How can a small helical protein hold on to a surface made mostly of β-strands, where greasy side chains lie among charged and polar ones? It has to cover the nonpolar patches without leaving polar groups cut off from both water and partners. That is the problem posed by this site on the peptidase A2 domain-containing protein from a Thermoplasmata archaeon.

The target sequence, possibly one domain of the full protein: MKIQLTVEELHGGLKPFASFLCKFPKQHKLFPINAFIDTGSPWTSISAAQLLKKNIPVNSVIDKNDWKKVHLGGCAHKAHPIKEPIEFIFKTEDNKMIRLNPPRVYVYLPMNSDKASKSASYSLPSIIGVDSLIYCDIALYFRPSKQIAWFELQDE

The starting design, a 63-residue minibinder that meets the target with two helices: SNMKMIENILKEMREVVVEYTRKVKEVIRAGDKNAKKEVKRLISQAELFLDLLQPSLEETKAQ

The predicted pose of the binder on its target:
Amino acid sequence: MKIQLTVEELHGGLKPFASFLCKFPKQHKLFPINAFIDTGSPWTSISAAQLLKKNIPVNSVIDKNDWKKVHLGGCAHKAHPIKEPIEFIFKTEDNKMIRLNPPRVYVYLPMNSDKASKSASYSLPSIIGVDSLIYCDIALYFRPSKQIAWFELQDE
Amino acid sequence: SNMKMIENILKEMREVVVEYTRKVKEVIRAGDKNAKKEVKRLISQAELFLDLLQPSLEETKAQ
């Protein structure tokens, strides 16, 4: 079973991206997002900028005191786990609906209140990390020379 | 509530239609192959929203 991905430029390199619906059941929100598939990231995250664009106050979905320091893109961030189970909903190549439940989803917020910290965190894309690939048993096919990418899944 | 989710889905579908209209204009104006791919993606999003809307409506009727 295949989910088509796109290949897009990010920070001077071709990267695979997924387009899917993200469901926040307690917020009564379901919205499209675009996420970078990053095999170098252990964790999965939703962009704080995309949450704000969809009128989801970040403070309504995280505990401000529950975070860990992470480095990403040369900057430190506060990685807050989202307090509710998140569902990712994909359309397969053969037009079926697939629901995936990542084991944990983070929001990365600024470490400090200065402009550089805010810019670093709010410019991050949403990321599907290795944790979701392992938990959901997803194989990534990525051929950047031909700008081709897809997820391969087994039926469950 | 189910009603809040239905209202959200309808709002998101309206945004998909707006973006679809803009991308179709780009395809017509320039024949842009990337815009054609974006049109296909937007259609797929709309289909997912419709598929998810049906269960929400059925739950509302059961009340």

Every structure and every effect on binding described here is computed by a predictive model, with no laboratory measurement behind it. Each variant is built on the incumbent, the best design so far, and judged against it. Replacements are always in the binder.

What happens when Q45K puts a positive charge in place of a neutral amide on the second helix?

Result: A large predicted gain, and Q45K enters the incumbent. Binder Q45 hydrogen-bonds to target S19 and rests on P32, whereas the lysine forms a salt bridge with target E8 and a hydrogen bond to N34. The binder also shifts: its R41 now pairs with target E8, its E47 gives up target K91, and its L48 moves from target L21 and K91 toward S19. The benefit may come from this whole rearrangement as much as from any one bond.

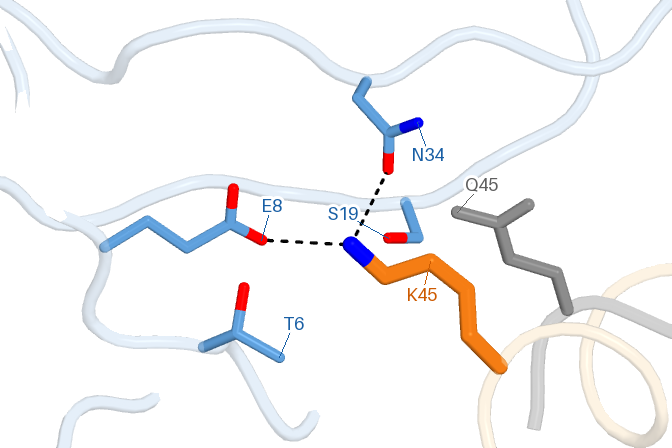
Q45K near target T6, E8, S19 and N34, with the old binder laid onto the new pose, the old side chain gray, the new one orange and target residues blue. Here and below, any dashes link polar atoms that lie close in one sampled model; only those that persist from model to model count as bonds in the text.

One helical turn away, how does R41M fare?

Result: Computed binding goes down sharply, and the incumbent stays. Binder R41 makes a salt bridge with target E8, which uncharged methionine cannot reproduce. Losing it may matter in this background, but the variant has no reliable placement on the target from which to check.

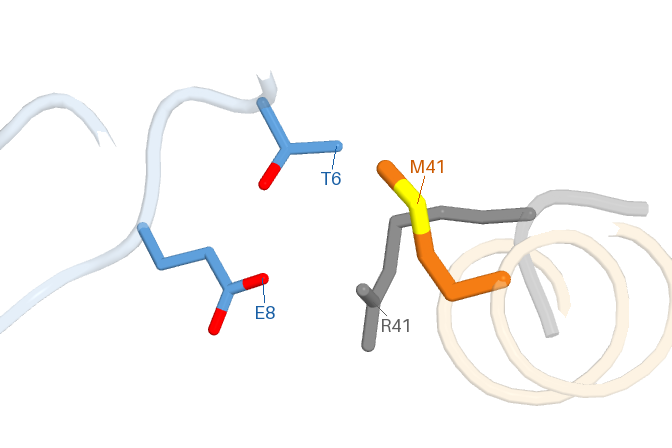
R41M laid onto the earlier design's pose, beside target T6 and E8.

What does L10K, a swap from greasy to charged on the first helix, do?

Result: It is predicted to be tolerated, with no advantage, and is not kept. Neither leucine nor lysine here touches the target consistently, which probably explains the indifference.

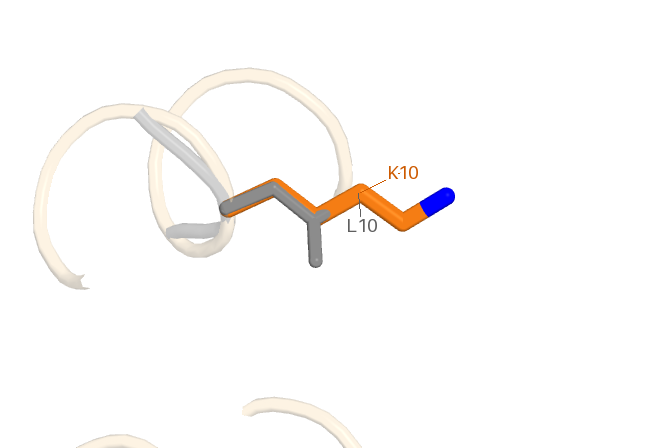
L10K, with no target residue near enough to be drawn.

How does the design respond to S1G+K45F+D51Q+L53K?

Result: The set is predicted to be severely damaging and is dropped. In the incumbent, binder S1 makes a backbone hydrogen bond to target H28, K45 and D51 pair with target E8 and K91, and L53 lies against target L21. Removing both charge pairs while placing a lysine beside a leucine could be costly, but no dependable pose emerges and the blame cannot be divided.

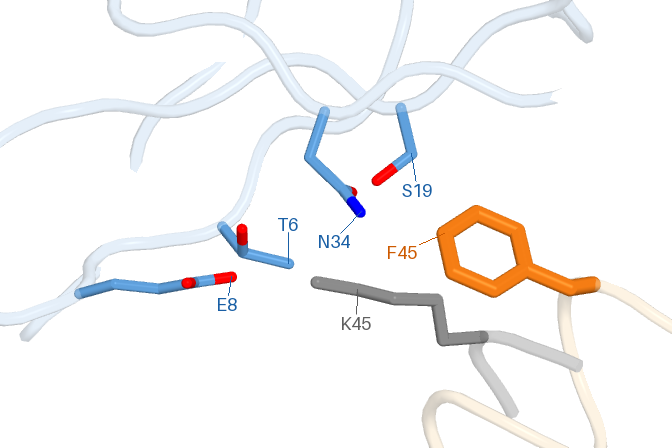
K45F laid onto the earlier design's pose, among target T6, E8, S19 and N34.

What about K4R+M5Q+N8Y+E59N, which mostly alters the start of the first helix?

Result: A large predicted loss, leaving the incumbent in place. Binder Y8 preserves the hydrogen bond to the backbone of target L30. However, R4 loses steady contact with target H28, and Q5 only grazes that histidine, where methionine lies against target K23, H28 and K29. Binder N59 also forfeits the salt bridge to target R99. Any of these losses could contribute.

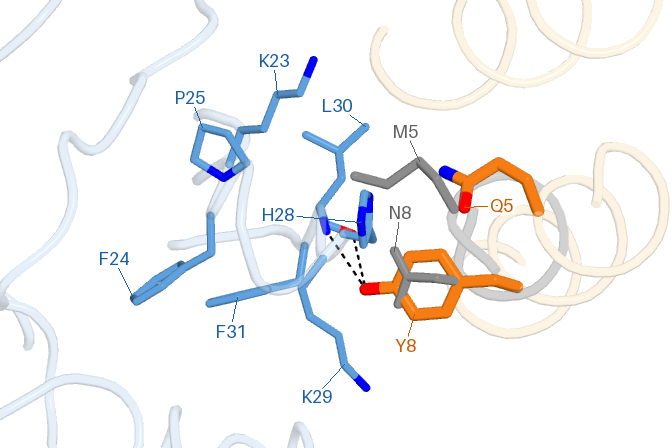
N8Y and M5Q with target K23, F24, P25 and H28 through F31.

What follows from trimming a lysine to a methyl group with K4A?

Result: Computed binding is essentially unchanged, and the incumbent keeps K4. Alanine still rests against target H28, so this contact seems to need neither a long side chain nor a charge.

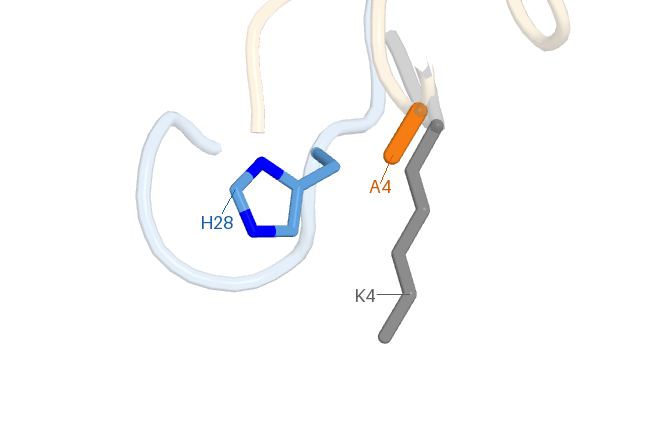
K4A beside target H28.

How does K45T, bringing a short, branched side chain to the second helix, compare?

Result: The modelled interaction gets much weaker, so lysine stays. Threonine touches target P32 and makes neither of the lysine's bonds to target E8 and N34. The binder shifts, and its R41 leaves target E8 for S19. These contacts resemble those of the starting design, suggesting that position 45 helps decide how the binder sits.

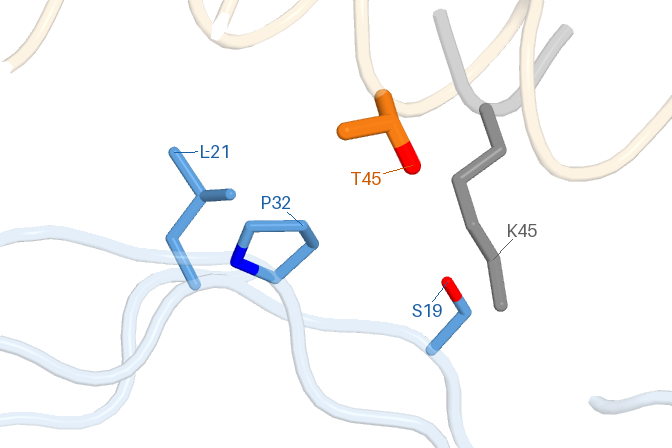
K45T near target S19, L21 and P32, with the old binder laid onto the new pose.

Which way does S1E+E12D+Y20V+E59G move the prediction?

Result: It is computed to be strongly unfavorable and is discarded. Binder E12 lies along target F31 and P32 and pairs with K54, a reach that shorter aspartate may lack. Glycine cannot replace the bridge from binder E59 to target R99, and it tends to loosen helices. Binder S1 bonds to target H28 through backbone, and Y20 merely brushes target N34. Without a credible pose, the cause remains open.

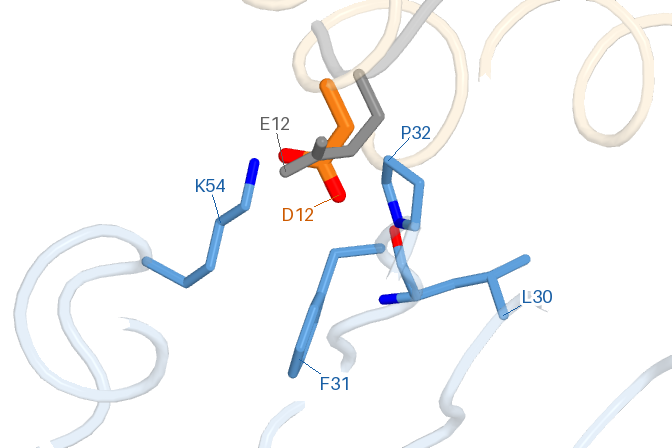
E12D with target L30, F31, P32 and K54.

And K40E+P55A+S56N+K61E, all on the second helix?

Result: The group is predicted to be tolerated, and the incumbent stands. Binder positions 40 and 61 have no lasting target contact, and A55 touches target M97 as proline does. Where serine only skims the surface, N56 meets target L30 and hydrogen-bonds to R99. Contacts lost elsewhere, such as binder M5 with target K23, may offset these additions.

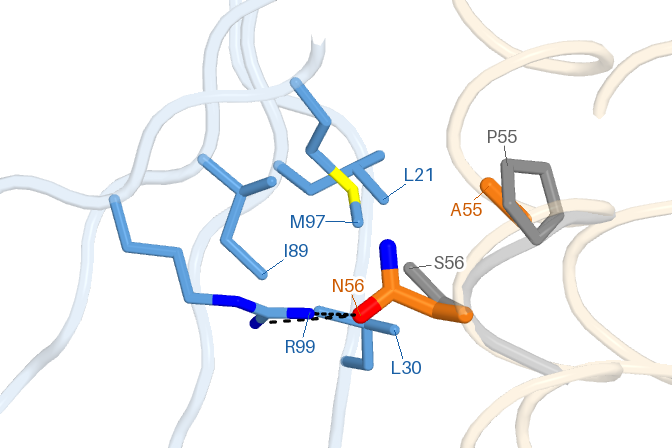
S56N and P55A near target L21, L30, I89, M97 and R99.

What does E59N do on its own?

Result: Computed binding falls steeply, and glutamate is retained. Binder E59 forms a salt bridge with target R99; with the shorter, neutral asparagine, the binder has no well-defined position. This points to an important charge pair, and its removal could account for the two earlier losses that include position 59, though it does not clear the accompanying replacements.

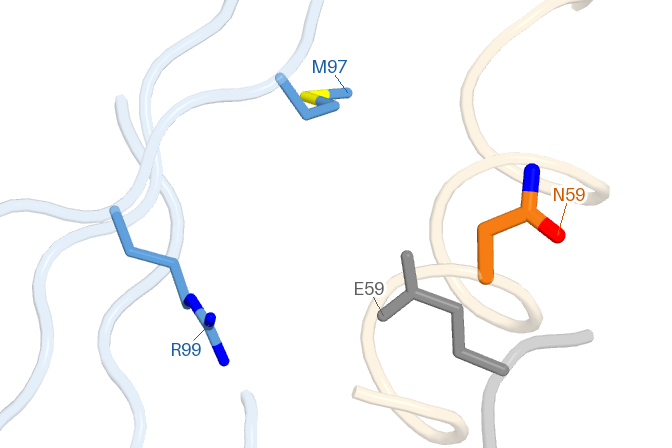
E59N beside target M97 and R99.

What comes of L52F, which exchanges one hydrophobic side chain for a larger one?

Result: A large predicted loss, so leucine remains. Binder L52 nestles among target L21, I89, F90, K91 and M97. A rigid ring plausibly overfills that space, although the variant yields no trustworthy pose to show a clash.

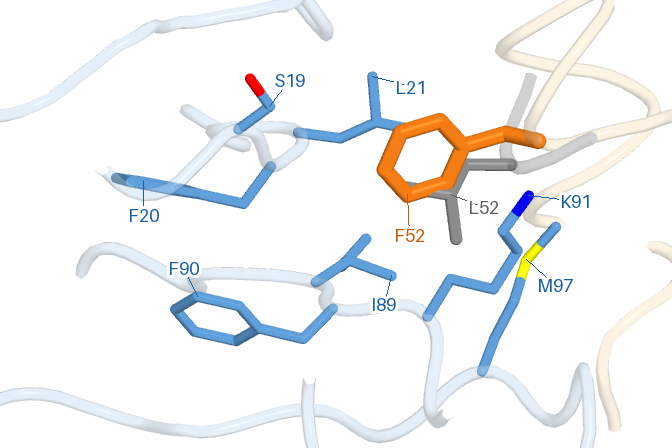
L52F among target S19, F20, L21, I89, F90, K91 and M97.

What if K45E reverses the charge at position 45?

Result: The reversal is predicted to be tolerated, though it is not adopted. The lysine's bonds to target E8 and N34 give way to a glutamate close to the like charge of E8. The contacts do not explain why this costs so little, and they caution against crediting the Q45K gain to the lysine's salt bridge alone.

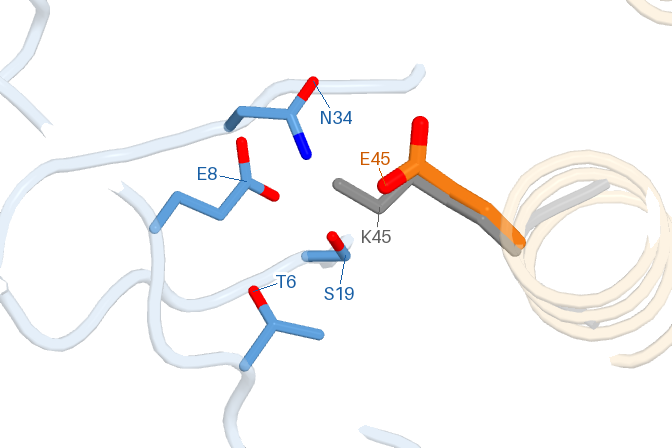
K45E near target T6, E8, S19 and N34.

Where does the combination L10K+R41M+L53F+P55A lead?

Result: It is predicted to be advantageous, and all four replacements enter the incumbent. Binder M41 trades the salt bridge for packing against target T6 and E8, while F53 extends beyond target L21 to L30, F31 and P32. Binder A55 stays on target M97, and K10 remains without a steady partner. New hydrogen bonds link binder Y20 to target N34 and binder K37 to target Q147, and K45 reaches target T6. No single replacement can claim the gain, but R41M, so damaging alone, evidently depends on its company.

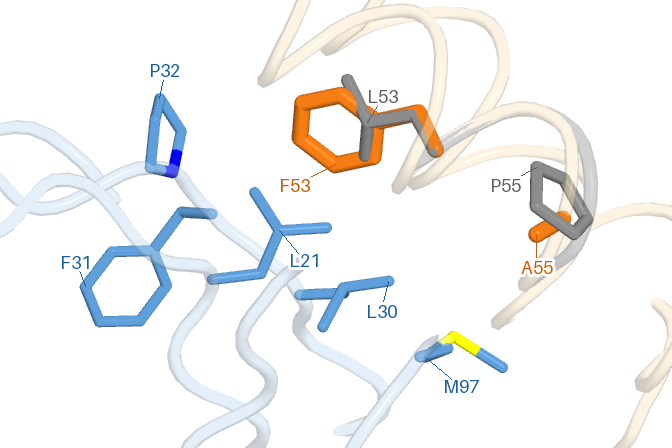
L53F and P55A with target L21, L30, F31, P32 and M97.

What is the effect of E12Q, which removes a charge but preserves length?

Result: The modelled interaction holds level, and E12 stays. Glutamine still lies against target F31 and K54, with a hydrogen bond to K54 replacing the salt bridge. Reach and a polar tip may count for more here than charge.

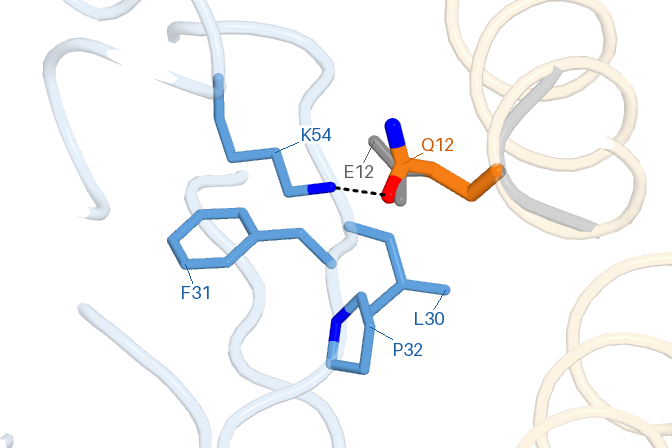
E12Q with target L30, F31, P32 and K54.

What happens when F53L restores the original leucine?

Result: Computed binding is about the same, and the incumbent keeps F53. Leucine holds target L21 and L30 while giving up F31 and P32. The ring's wider coverage therefore appears dispensable, and it is unlikely to be the sole source of the combination's gain.

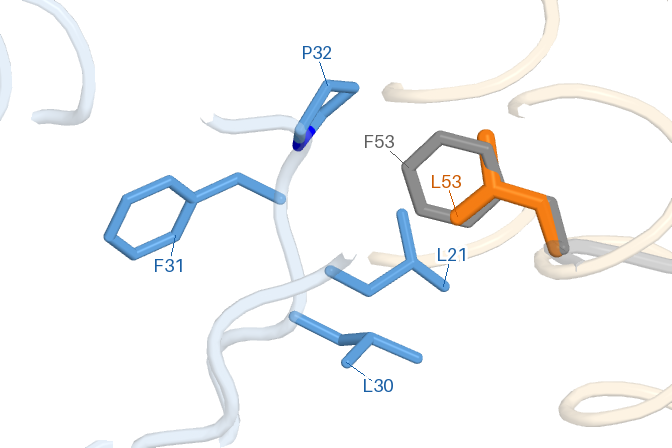
F53L against target L21, L30, F31 and P32.

How does K4N+E12Y+D51A+S56V, spread over both helices, turn out?

Result: A predicted loss, and nothing is carried forward. Binder Y12 lies on target L30 instead of F31 and K54, and A51 touches target K91 without a salt bridge. Although V56 settles on target L30, binder N4 and M5 lose their hold around target H28. Both the missing charge pairs and the loosened first helix are possible causes.

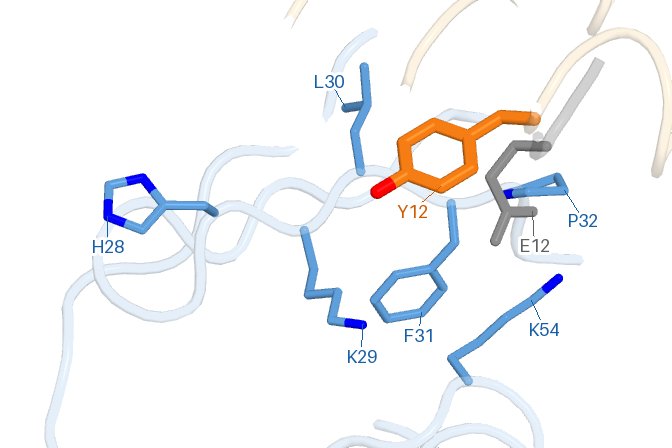
E12Y near target H28 through P32 and K54.

What should we expect of K4R+V16L+M41S+L48E?

Result: The modelled interaction gets weaker, and the incumbent is unchanged. Binder R4 adds a hydrogen bond to target H28, and position 16 still hardly reaches target P32. Serine at 41 loses target T6 and E8, and the hydrogen bonds from binder Y20 and K37 disappear. Binder E48 leaves target S19 and touches K91 without forming a salt bridge. Reduced packing along the second helix is a plausible cause, though no replacement is isolated.

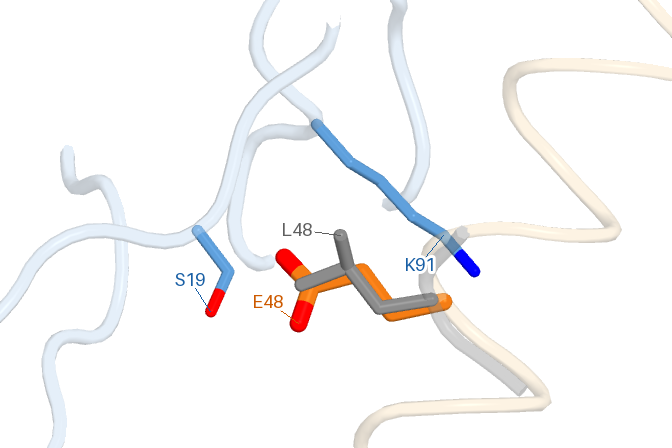
L48E beside target S19 and K91.

The best design overall carries L10K+R41M+Q45K+L53F+P55A, a large predicted gain over the start, with a confidently modelled interface.

Its sequence: SNMKMIENIKKEMREVVVEYTRKVKEVIRAGDKNAKKEVKMLISKAELFLDLFQASLEETKAQ

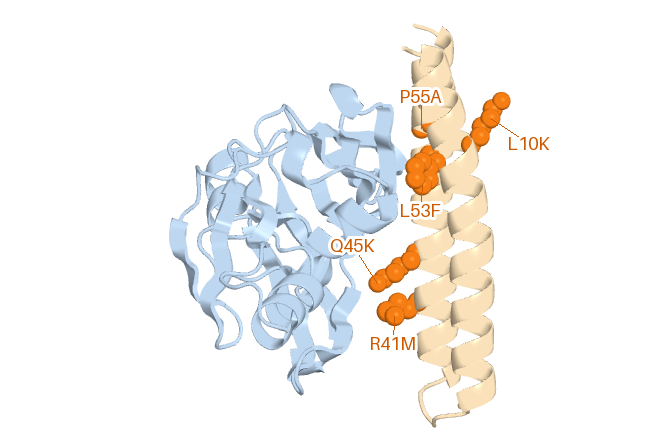
The whole final complex, with the target pale blue, the binder pale orange and side chains that differ from the start as orange spheres.

So what does this target want from a binder? The predictions favor a hydrophobic face on the second helix, where binder L48, F49, L52 and F53 cover the strands around target L21, P32, I89 and M97. Position 52 prefers leucine to phenylalanine, while 53 accepts either. Farther along, they favor glutamate at 59, opposite target R99, and the best design also retains D51, opposite target K91.

Near target E8, binder position 45 does best with a long, charged side chain: lysine and glutamate fare alike, glutamine and threonine much worse. Methionine at 41 is favored only alongside other replacements. On the first helix, binder M5, N8 and I9 follow target H28 to L30, though none is tested alone, and position 12 suits glutamate or glutamine reaching target K54. Alanine at 4 and lysine at 10 are tolerated.

The predictions argue against a phenyl ring at 52, a shorter neutral residue at 59, threonine at 45, and exchanging R41 for methionine in isolation. They also warn against judging a replacement by its contacts alone, since some attractive contacts here can be lost at little computed cost.